Scientist: The target is a DUF4440 domain-containing protein from Pseudomonadota.

Target sequence: MTIQATATVDTQDHALVRDWFKELSDHVQAVDFAAARHLFAEDFIAFGTFSNFVYGRDNAEANQWRKVWPTIDGFLWRLDDVQALVSPDRLFAVGLAVWDSTGYLPDGKPFDRKGRATVSFARKAIGEPWVATHTHMSLFRGTPDVSHGNKPSKS

Starting minibinder sequence: MRRRLRRFLDDILDEFGGEPNEEFEEYVDALYEAAQEGDRRAAYRVLPAYFRYLAAEAGISDEEYWNNEFVNEVYAEASDELERLLFRRQ

Modelled complex:
């Protein structure tokens, strides 16, 4: 018997994946690093949009979240587009999502900074919230090399 | 408050081996203005911009910036200190 894990089925497991993305959007918009920590495993591994392996939640907060979240505006996951691929035992999942945001060139000119993410999740029991174990954030080809940042003053 | 924010930015500048100049003072003014307004997002925007300016002055390319161990270490400490300095959580 093959048990199909599919992104097209809207279940409690899928809803919890969408909840994870929704909550992360809120924390990114609020620039609330502390509130976001519980969404990620302590030994979580990230690929950032411009960074190689980032080992650990503390490192990701210090060197990814704190460098990126303050420099972008309007960060939102497209929640209706979230896909979830759930393992047969329902203790591991992959979430696939697209985000929108605004970035800034070095001179302060805005640009569309949208992208896609693949997020792996784990949990100890069915019905519990998902906790991220790996994220991979990818900007679209042609997005300016400068990912974000705004000059503090203008003449 | 401006004196404390200036010292904070000056300590970072010292890590990069620089001296205060007109552009440095513009970063101080920007941070002070954001802090006066209680604008958390605006205050946090100053720090990445300041670090990219300092890294560029030190000859660190944009591509290297994100993976440079020195920059990452100083940024993590500075970001944590900024949180404590401006927006202490209870």
């Amino acid at each position: 018997m093959t048990i199909q894990a599919t992104a097209t089925v809207d279940t409690q497991d899928h809803a919890l994946v969408r909840d994870w993305f929704k909550e992360l959007s809120d924390h990114v918009q609020a620039v609330d690093f502390a509130a976001a920590r519980h969404l990620f495993a302590e030994d979580f591994i990230a690929f950032g949009t411009f960074s190689n392996f980032v080992y650990g939640r503390d490192n990701a907060e210090a060197n990814q979240w704190r460098k990126v979240w303050p420099t972008i505006d309007g960060f939102l996951w497209r929640l209706d587009d979230v896909q979830a691929l759930v393992s047969p035992d329902r203790l591991f999942a992959v979430g696939l999502a697209v985000w929108d945001s605004t970035g800034y060139l070095p001179d302060g000119k805005p640009f569309d900074r949208k992208g896609r993410a693949t997020v792996s999740f784990a949990r100890k029991a069915i019905g519990e919230p998902w906790v991220a174990t790996h994220t991979h954030m990818s900007l679209f080809r042609g997005t300016p090399d400068v990912s974000h940042g705004n000059k503090p003053s203008k003449s | 408050m401006r004196r404390r924010l200036r010292r904070f930015l000056d300590d970072i500048l010292d890590e990069f081996g620089g001296e205060p100049n007109e552009e440095f003072e513009e970063y101080v003014d920007a941070l002070y203005e954001a802090a006066q307004e209680g604008d958390r997002r605006a205050a946090y925007r100053v720090l990445p911009a300041y670090f990219r300016y300092l890294a560029a002055e030190a000859g660190i390319s944009d591509e290297e910036y994100w993976n440079n161990e020195f920059v990452n270490e100083v940024y993590a400490e500075a970001s944590d200190e900024l949180e404590r300095l401006l927006f202490r959580r209870q």

Structures and effects on binding alike are computed, judged from a model's prediction of the interface rather than measured.

The first mutant puts asparagine in place of the binder's Ala30, which rests against target Pro152 from helix 2. What happens?

Colleague: Predicted affinity is about the same, so the starting design remains the reference, our best so far. Asn30 only grazes target Ser153 and Lys154, suggesting that little depends on this contact with the target's tail.

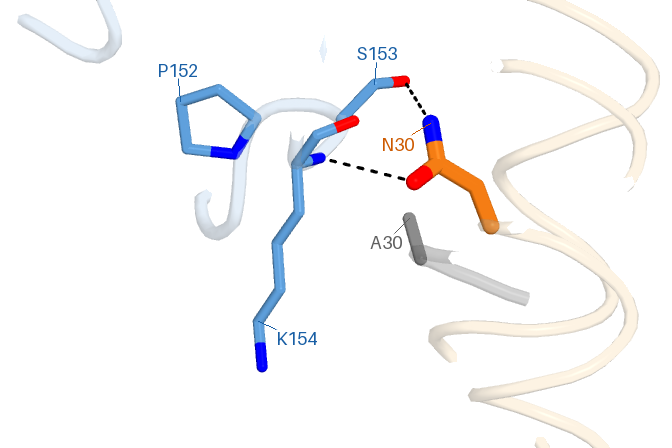
Asparagine in place of binder Ala30 near target Pro152, Ser153 and Lys154, with the old side chain gray, the new one orange and target residues blue. Each close-up shows one of several predicted models, with close polar atoms joined by dashes; the text counts only contacts that most of the models share.

Scientist: What about histidine in place of Tyr65 with phenylalanine in place of Tyr75? In helix 4, Tyr65 brushes target Lys67. In helix 5, Tyr75 lies against target Arg66 and Lys67 and hydrogen-bonds to the Arg66 backbone.

Colleague: The pair leaves predicted affinity essentially unchanged and isn't kept. His65 still brushes Lys67, while Phe75 loses the hydrogen bond, keeps the packing and reaches target Ala62. Both swaps could be harmless, or their effects could cancel.

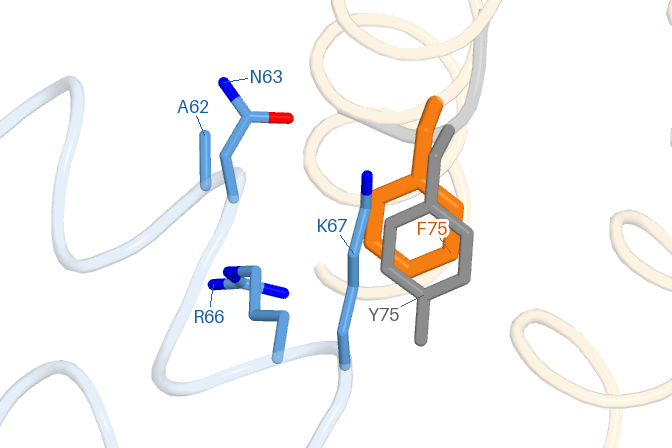
Phenylalanine in place of binder Tyr75, with target Ala62, Asn63, Arg66 and Lys67.

Scientist: And glutamine in place of that same Tyr75, alone?

Colleague: Predicted affinity is lower, and the model can't place the binder reliably. Glutamine can hydrogen-bond, but it probably can't replace a ring lying against the long side chains of target Arg66 and Lys67.

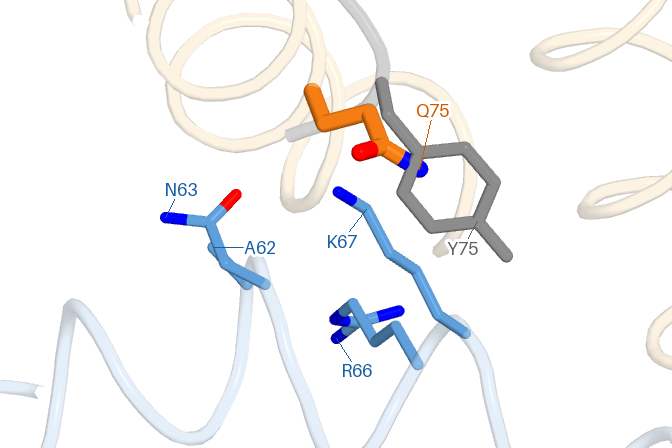
Glutamine in place of binder Tyr75, with target Ala62, Asn63, Arg66 and Lys67.

Scientist: In helix 3, Arg45 touches target Pro70, hydrogen-bonds to its backbone and forms a salt bridge with target Asp73. How does glutamate in place of Arg45 fare?

Colleague: It gives a much lower predicted affinity, with no trustworthy binding arrangement to inspect. A negative charge beside Asp73 would plausibly be repelled.

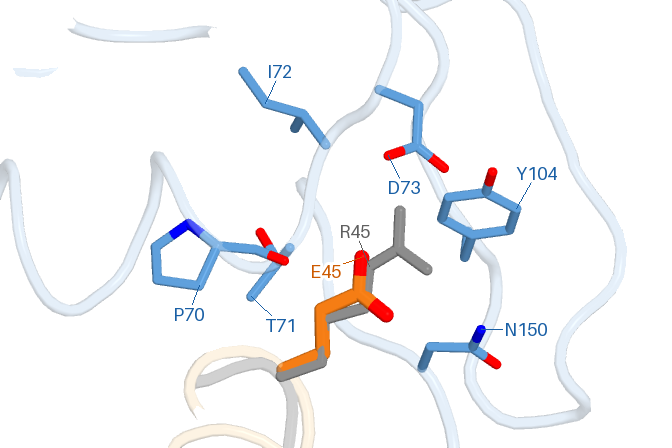
Glutamate in place of binder Arg45, overlaid on the reference's pose near target Pro70, Thr71, Ile72 and Asp73.

Scientist: Suppose it's glycine in place of Arg45, along with glycine in place of Asp62, a helix 4 residue that just reaches target Val146?

Colleague: There's no real change in predicted affinity, and the reference stays. Gly45 only skims target Pro70, with the salt bridge gone, and Gly62 skims target Asp145. Unless the second swap compensates, Arg45 is dispensable, so glutamate's trouble was more likely its own charge.

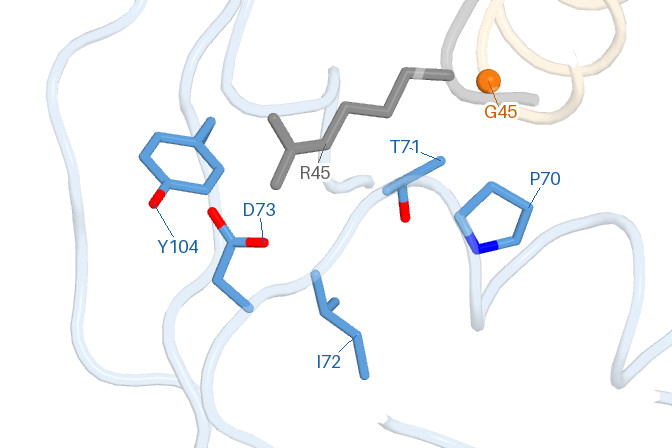
Glycine in place of binder Arg45, with target Pro70, Thr71, Ile72 and Asp73.

Scientist: Take leucine in place of Arg41 with valine in place of Trp66. From helix 3, Arg41 hydrogen-bonds to the backbone of target Val28, Gln29, Trp69 and Ile72, touches Val31 and pairs with Asp73. From helix 4, Trp66 sits against target Phe50, Lys67 and Val68.

Colleague: Predicted affinity is far lower, and the model finds no convincing way to dock this mutant. Leucine can't make arginine's polar bonds, and valine is much smaller than tryptophan. Either loss could be responsible, or both.

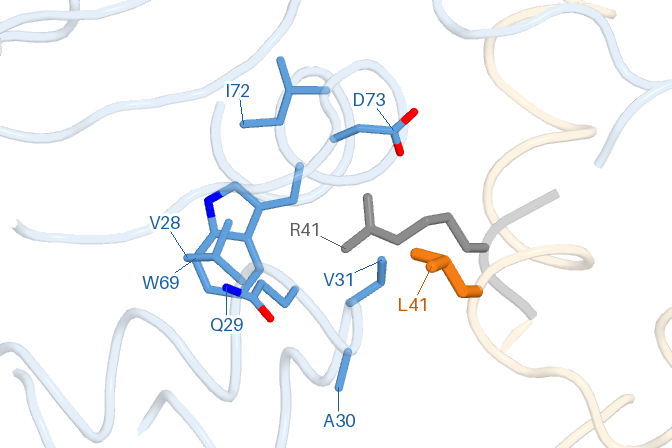
Leucine in place of binder Arg41, with target Val28, Gln29, Val31, Trp69, Ile72 and Asp73.

Scientist: Further along helix 3, Arg52 contacts target Val146 and hydrogen-bonds to the backbone of His148. What does glutamine in place of Arg52 do?

Colleague: Predicted affinity is higher, and this mutant becomes the reference. Gln52 keeps the Val146 contact and hydrogen-bonds to target His148 and the Ser147 backbone. A shorter, neutral side chain that both donates and accepts hydrogen bonds may fit this loop better.

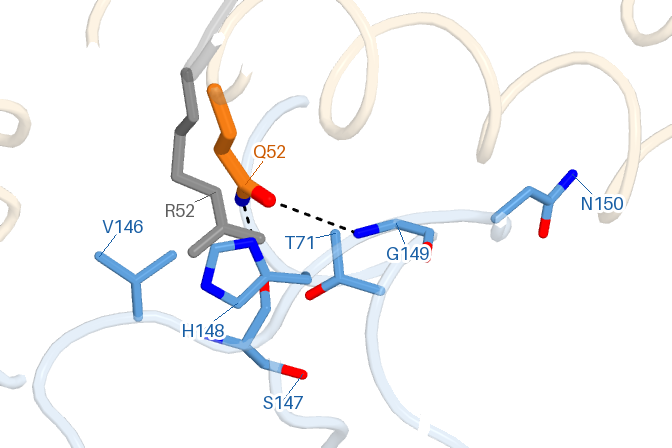
Glutamine in place of binder Arg52, with target Val146, Ser147, His148 and Gly149.

Scientist: How about serine in place of Ala49, which meets target Gly149 from the same helix?

Colleague: Predicted affinity holds about level, so the swap isn't adopted. Ser49 makes no consistent contact with the target, which suggests the alanine contributes little here.

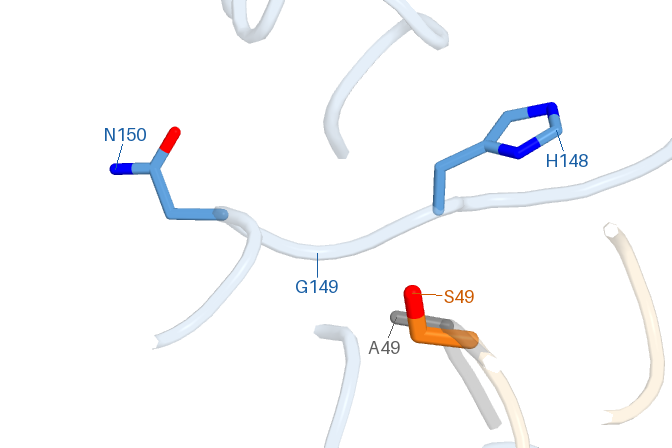
Serine in place of binder Ala49, with target His148, Gly149 and Asn150.

Scientist: What if leucine in place of Arg41 comes by itself? The arginine still has its backbone hydrogen bonds and its salt bridge to target Asp73.

Colleague: Then predicted affinity is lower. Leu41 retains only the contact with target Val31. This site seems to need arginine's charged tip, which can donate hydrogen bonds to several backbone carbonyls at once.

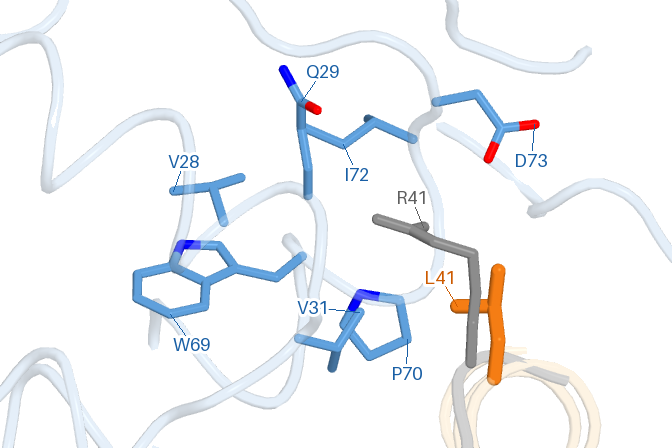
Leucine in place of binder Arg41, with target Val28, Gln29, Val31, Trp69, Ile72 and Asp73.

Scientist: Consider phenylalanine in place of both Tyr44 and Tyr75. Tyr44, in helix 3, nestles against target Val31, Phe33 and Pro70, while Tyr75 has its packing and backbone hydrogen bond at target Arg66 and its contact with Lys67.

Colleague: That mutant has a much higher predicted affinity and takes over as the reference, with Gln52 retained. Phe44 lies against target Phe33 and Pro70, and Phe75 against Arg66 and Lys67, without the hydrogen bond. Burying a hydroxyl costs it its bonds to water, so plain rings may suit these surfaces better. This comparison can't divide the credit.

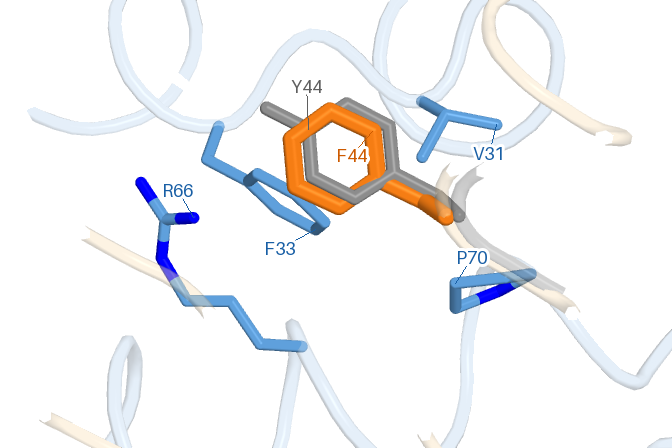
Phenylalanine in place of binder Tyr44, with target Val31, Phe33, Arg66 and Pro70.

Scientist: Pro48, within helix 3, now touches target Lys67 and Thr71. What comes of asparagine in place of Pro48?

Colleague: Predicted affinity hardly moves, and proline stays. Asn48 keeps those contacts and adds a hydrogen bond to the backbone of target Arg66. But binder Ser79 loses its hydrogen bond to Arg66, so gain and loss may offset each other.

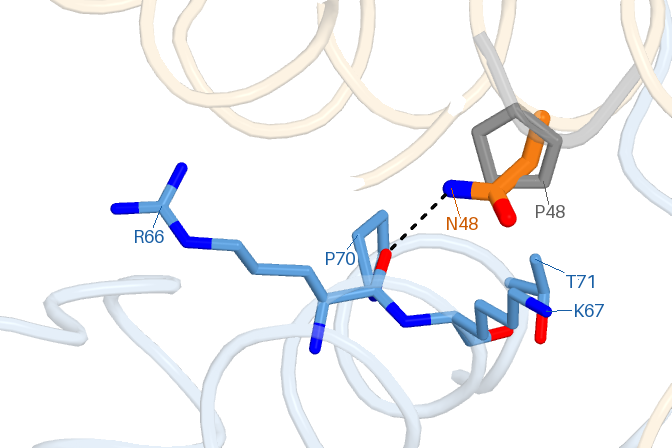
Asparagine in place of binder Pro48, with target Arg66, Lys67, Pro70 and Thr71.

Scientist: And phenylalanine in place of Trp66, whose ring now contacts target Phe50, Lys67, Val68 and Val146?

Colleague: Predicted affinity comes out higher, so Phe66 joins the reference. It touches the same residues, and the smaller ring may simply fit more comfortably. The target's tail also changes partners, with Lys151 losing its salt bridge to binder Glu23 and lying against binder Arg45, despite their like charges. The contacts offer no clear explanation for the gain.

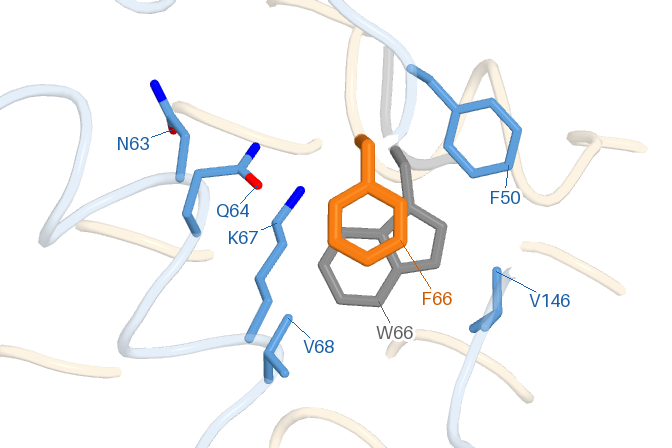
Phenylalanine in place of binder Trp66, with target Phe50, Lys67, Val68 and Val146.

Scientist: What about tyrosine in place of Phe75, restoring the original residue against target Arg66 and Lys67?

Colleague: The result is lower predicted affinity, even though the hydrogen bond to the Arg66 backbone returns. This isolates position 75: in this reference, phenylalanine is preferred. Perhaps the bond doesn't repay the cost of taking the hydroxyl out of water.

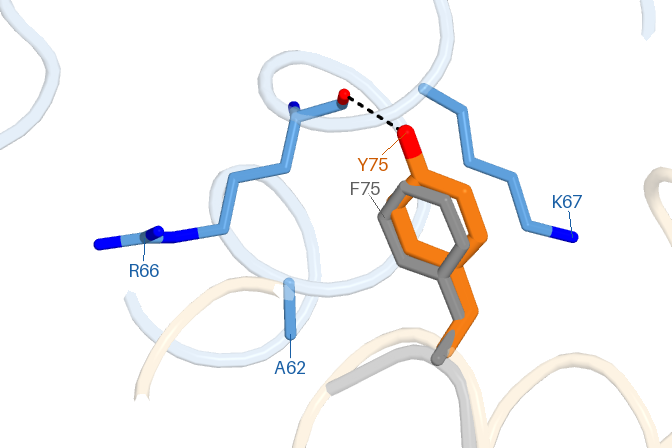
Tyrosine in place of binder Phe75, with target Ala62, Arg66 and Lys67.

Scientist: Say we have tyrosine in place of Phe44 and arginine in place of Gln52. Phe44 currently contacts target Val31, Phe33 and Pro70. Gln52 leans on target His148 and hydrogen-bonds to the backbone of Ser147 and Gly149.

Colleague: Predicted affinity is far lower. Tyr44 keeps the same neighbours, while Arg52 rests against target Val146 and His148 without those hydrogen bonds. That fits the earlier preference for glutamine. A hydroxyl on the nonpolar patch may cost something too, but position 44 isn't isolated here.

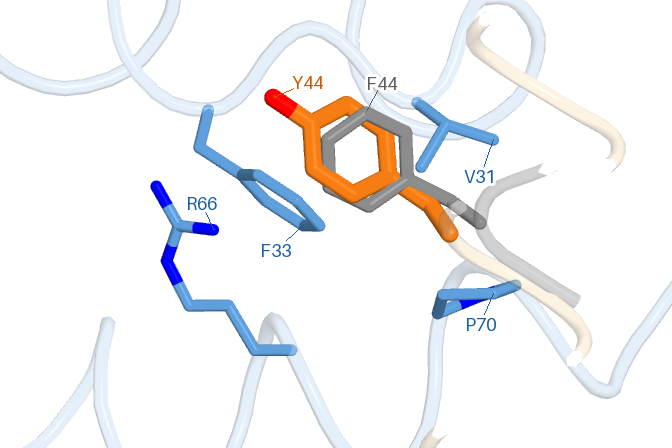
Tyrosine in place of binder Phe44, with target Val31, Phe33, Arg66 and Pro70.

Scientist: The binder's Glu33, in helix 2, has no lasting contact with the target. Does threonine in place of Glu33 matter?

Colleague: Predicted affinity is much the same, and the reference stands. Thr33 doesn't engage the target either, so the position probably lies outside the working interface.

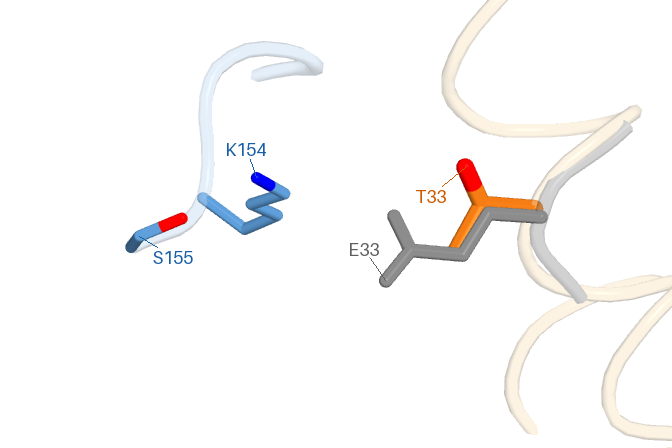
Threonine in place of binder Glu33, with target Lys154 and Ser155.

Scientist: What about aspartate in place of Glu26 together with serine in place of Ala49? Glu26, in helix 2, has no regular partner on the target, and Ala49 sits against target Gly149.

Colleague: Together they give lower predicted affinity. Asp26 grazes target Pro152, and Ser49 keeps the Gly149 contact and adds a hydrogen bond to its backbone, so these contacts don't explain the drop. Aspartate is less suited to helices than glutamate, and serine alone was neutral earlier. But that was in another reference, so neither swap can be singled out.

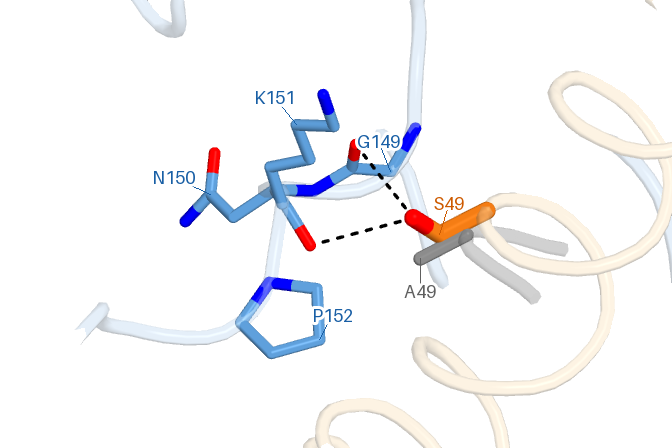
Serine in place of binder Ala49, with target Gly149, Asn150, Lys151 and Pro152.

Scientist: And histidine in place of Tyr65, alone? The tyrosine now lies against target Lys67, and its backbone hydrogen-bonds to that lysine.

Colleague: Predicted affinity is much lower. His65 keeps the backbone hydrogen bond but loses the packing, probably because its smaller, more polar ring covers the lysine poorly. When this swap appeared in a neutral pair, Tyr65 hardly reached Lys67, and Phe75 may have masked any cost.

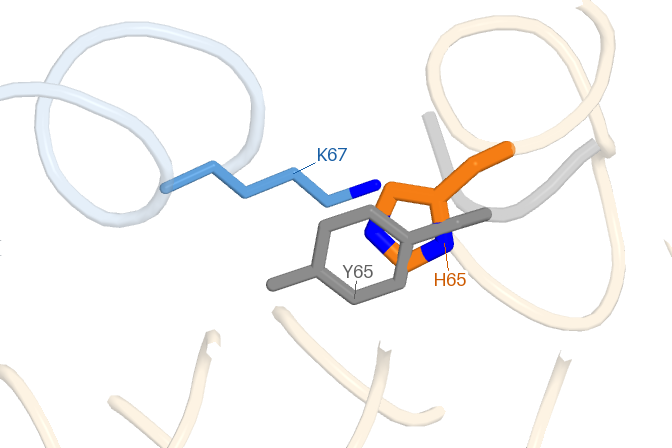
Histidine in place of binder Tyr65, beside target Lys67.

Scientist: So which design is best overall?

Colleague: The reference carrying Phe44, Gln52, Phe66 and Phe75. Its interface is modelled with confidence, and its predicted affinity is far higher than the starting design's.

Final sequence: MRRRLRRFLDDILDEFGGEPNEEFEEYVDALYEAAQEGDRRAAFRVLPAYFQYLAAEAGISDEEYFNNEFVNEVFAEASDELERLLFRRQ

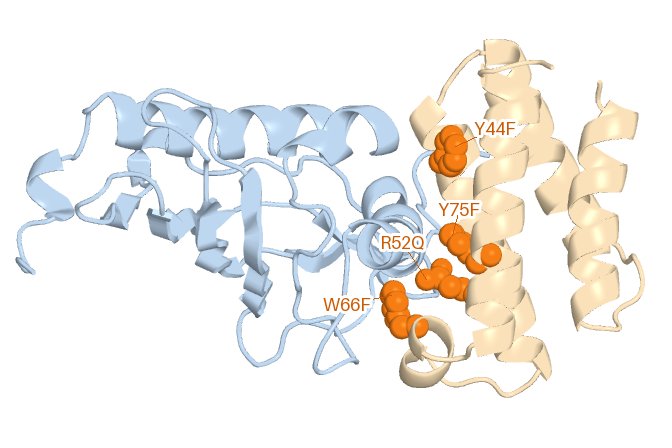
The whole final complex, with the target pale blue, the binder pale orange and the side chains that differ from the start as orange spheres.

Scientist: What does this target want from a binder?

Colleague: The predictions favor a polar anchor combined with aromatic packing. Binder Arg41 is the anchor, bonding to target Asp73 and the backbone around Val28, Gln29 and Trp69 to Ile72. A neutral glutamine at binder position 52 suits the target loop from Ser147 to Gly149.

For packing, they favor binder Phe66 against target Phe50, Lys67, Val68 and Val146, binder Phe75 against target Arg66 and Lys67, and binder Tyr65 against that same lysine. Binder Phe44 covers target Val31, Phe33 and Pro70, though its benefit is never seen apart from other swaps.

On the binder, they argue against leucine at 41, a negative charge at 45, histidine at 65 and glutamine at 75, while positions 30, 33 and 48 tolerate the swaps tried. An extra hydrogen bond is no guarantee: those added at 48, 49 and 75 come with no gain in predicted affinity.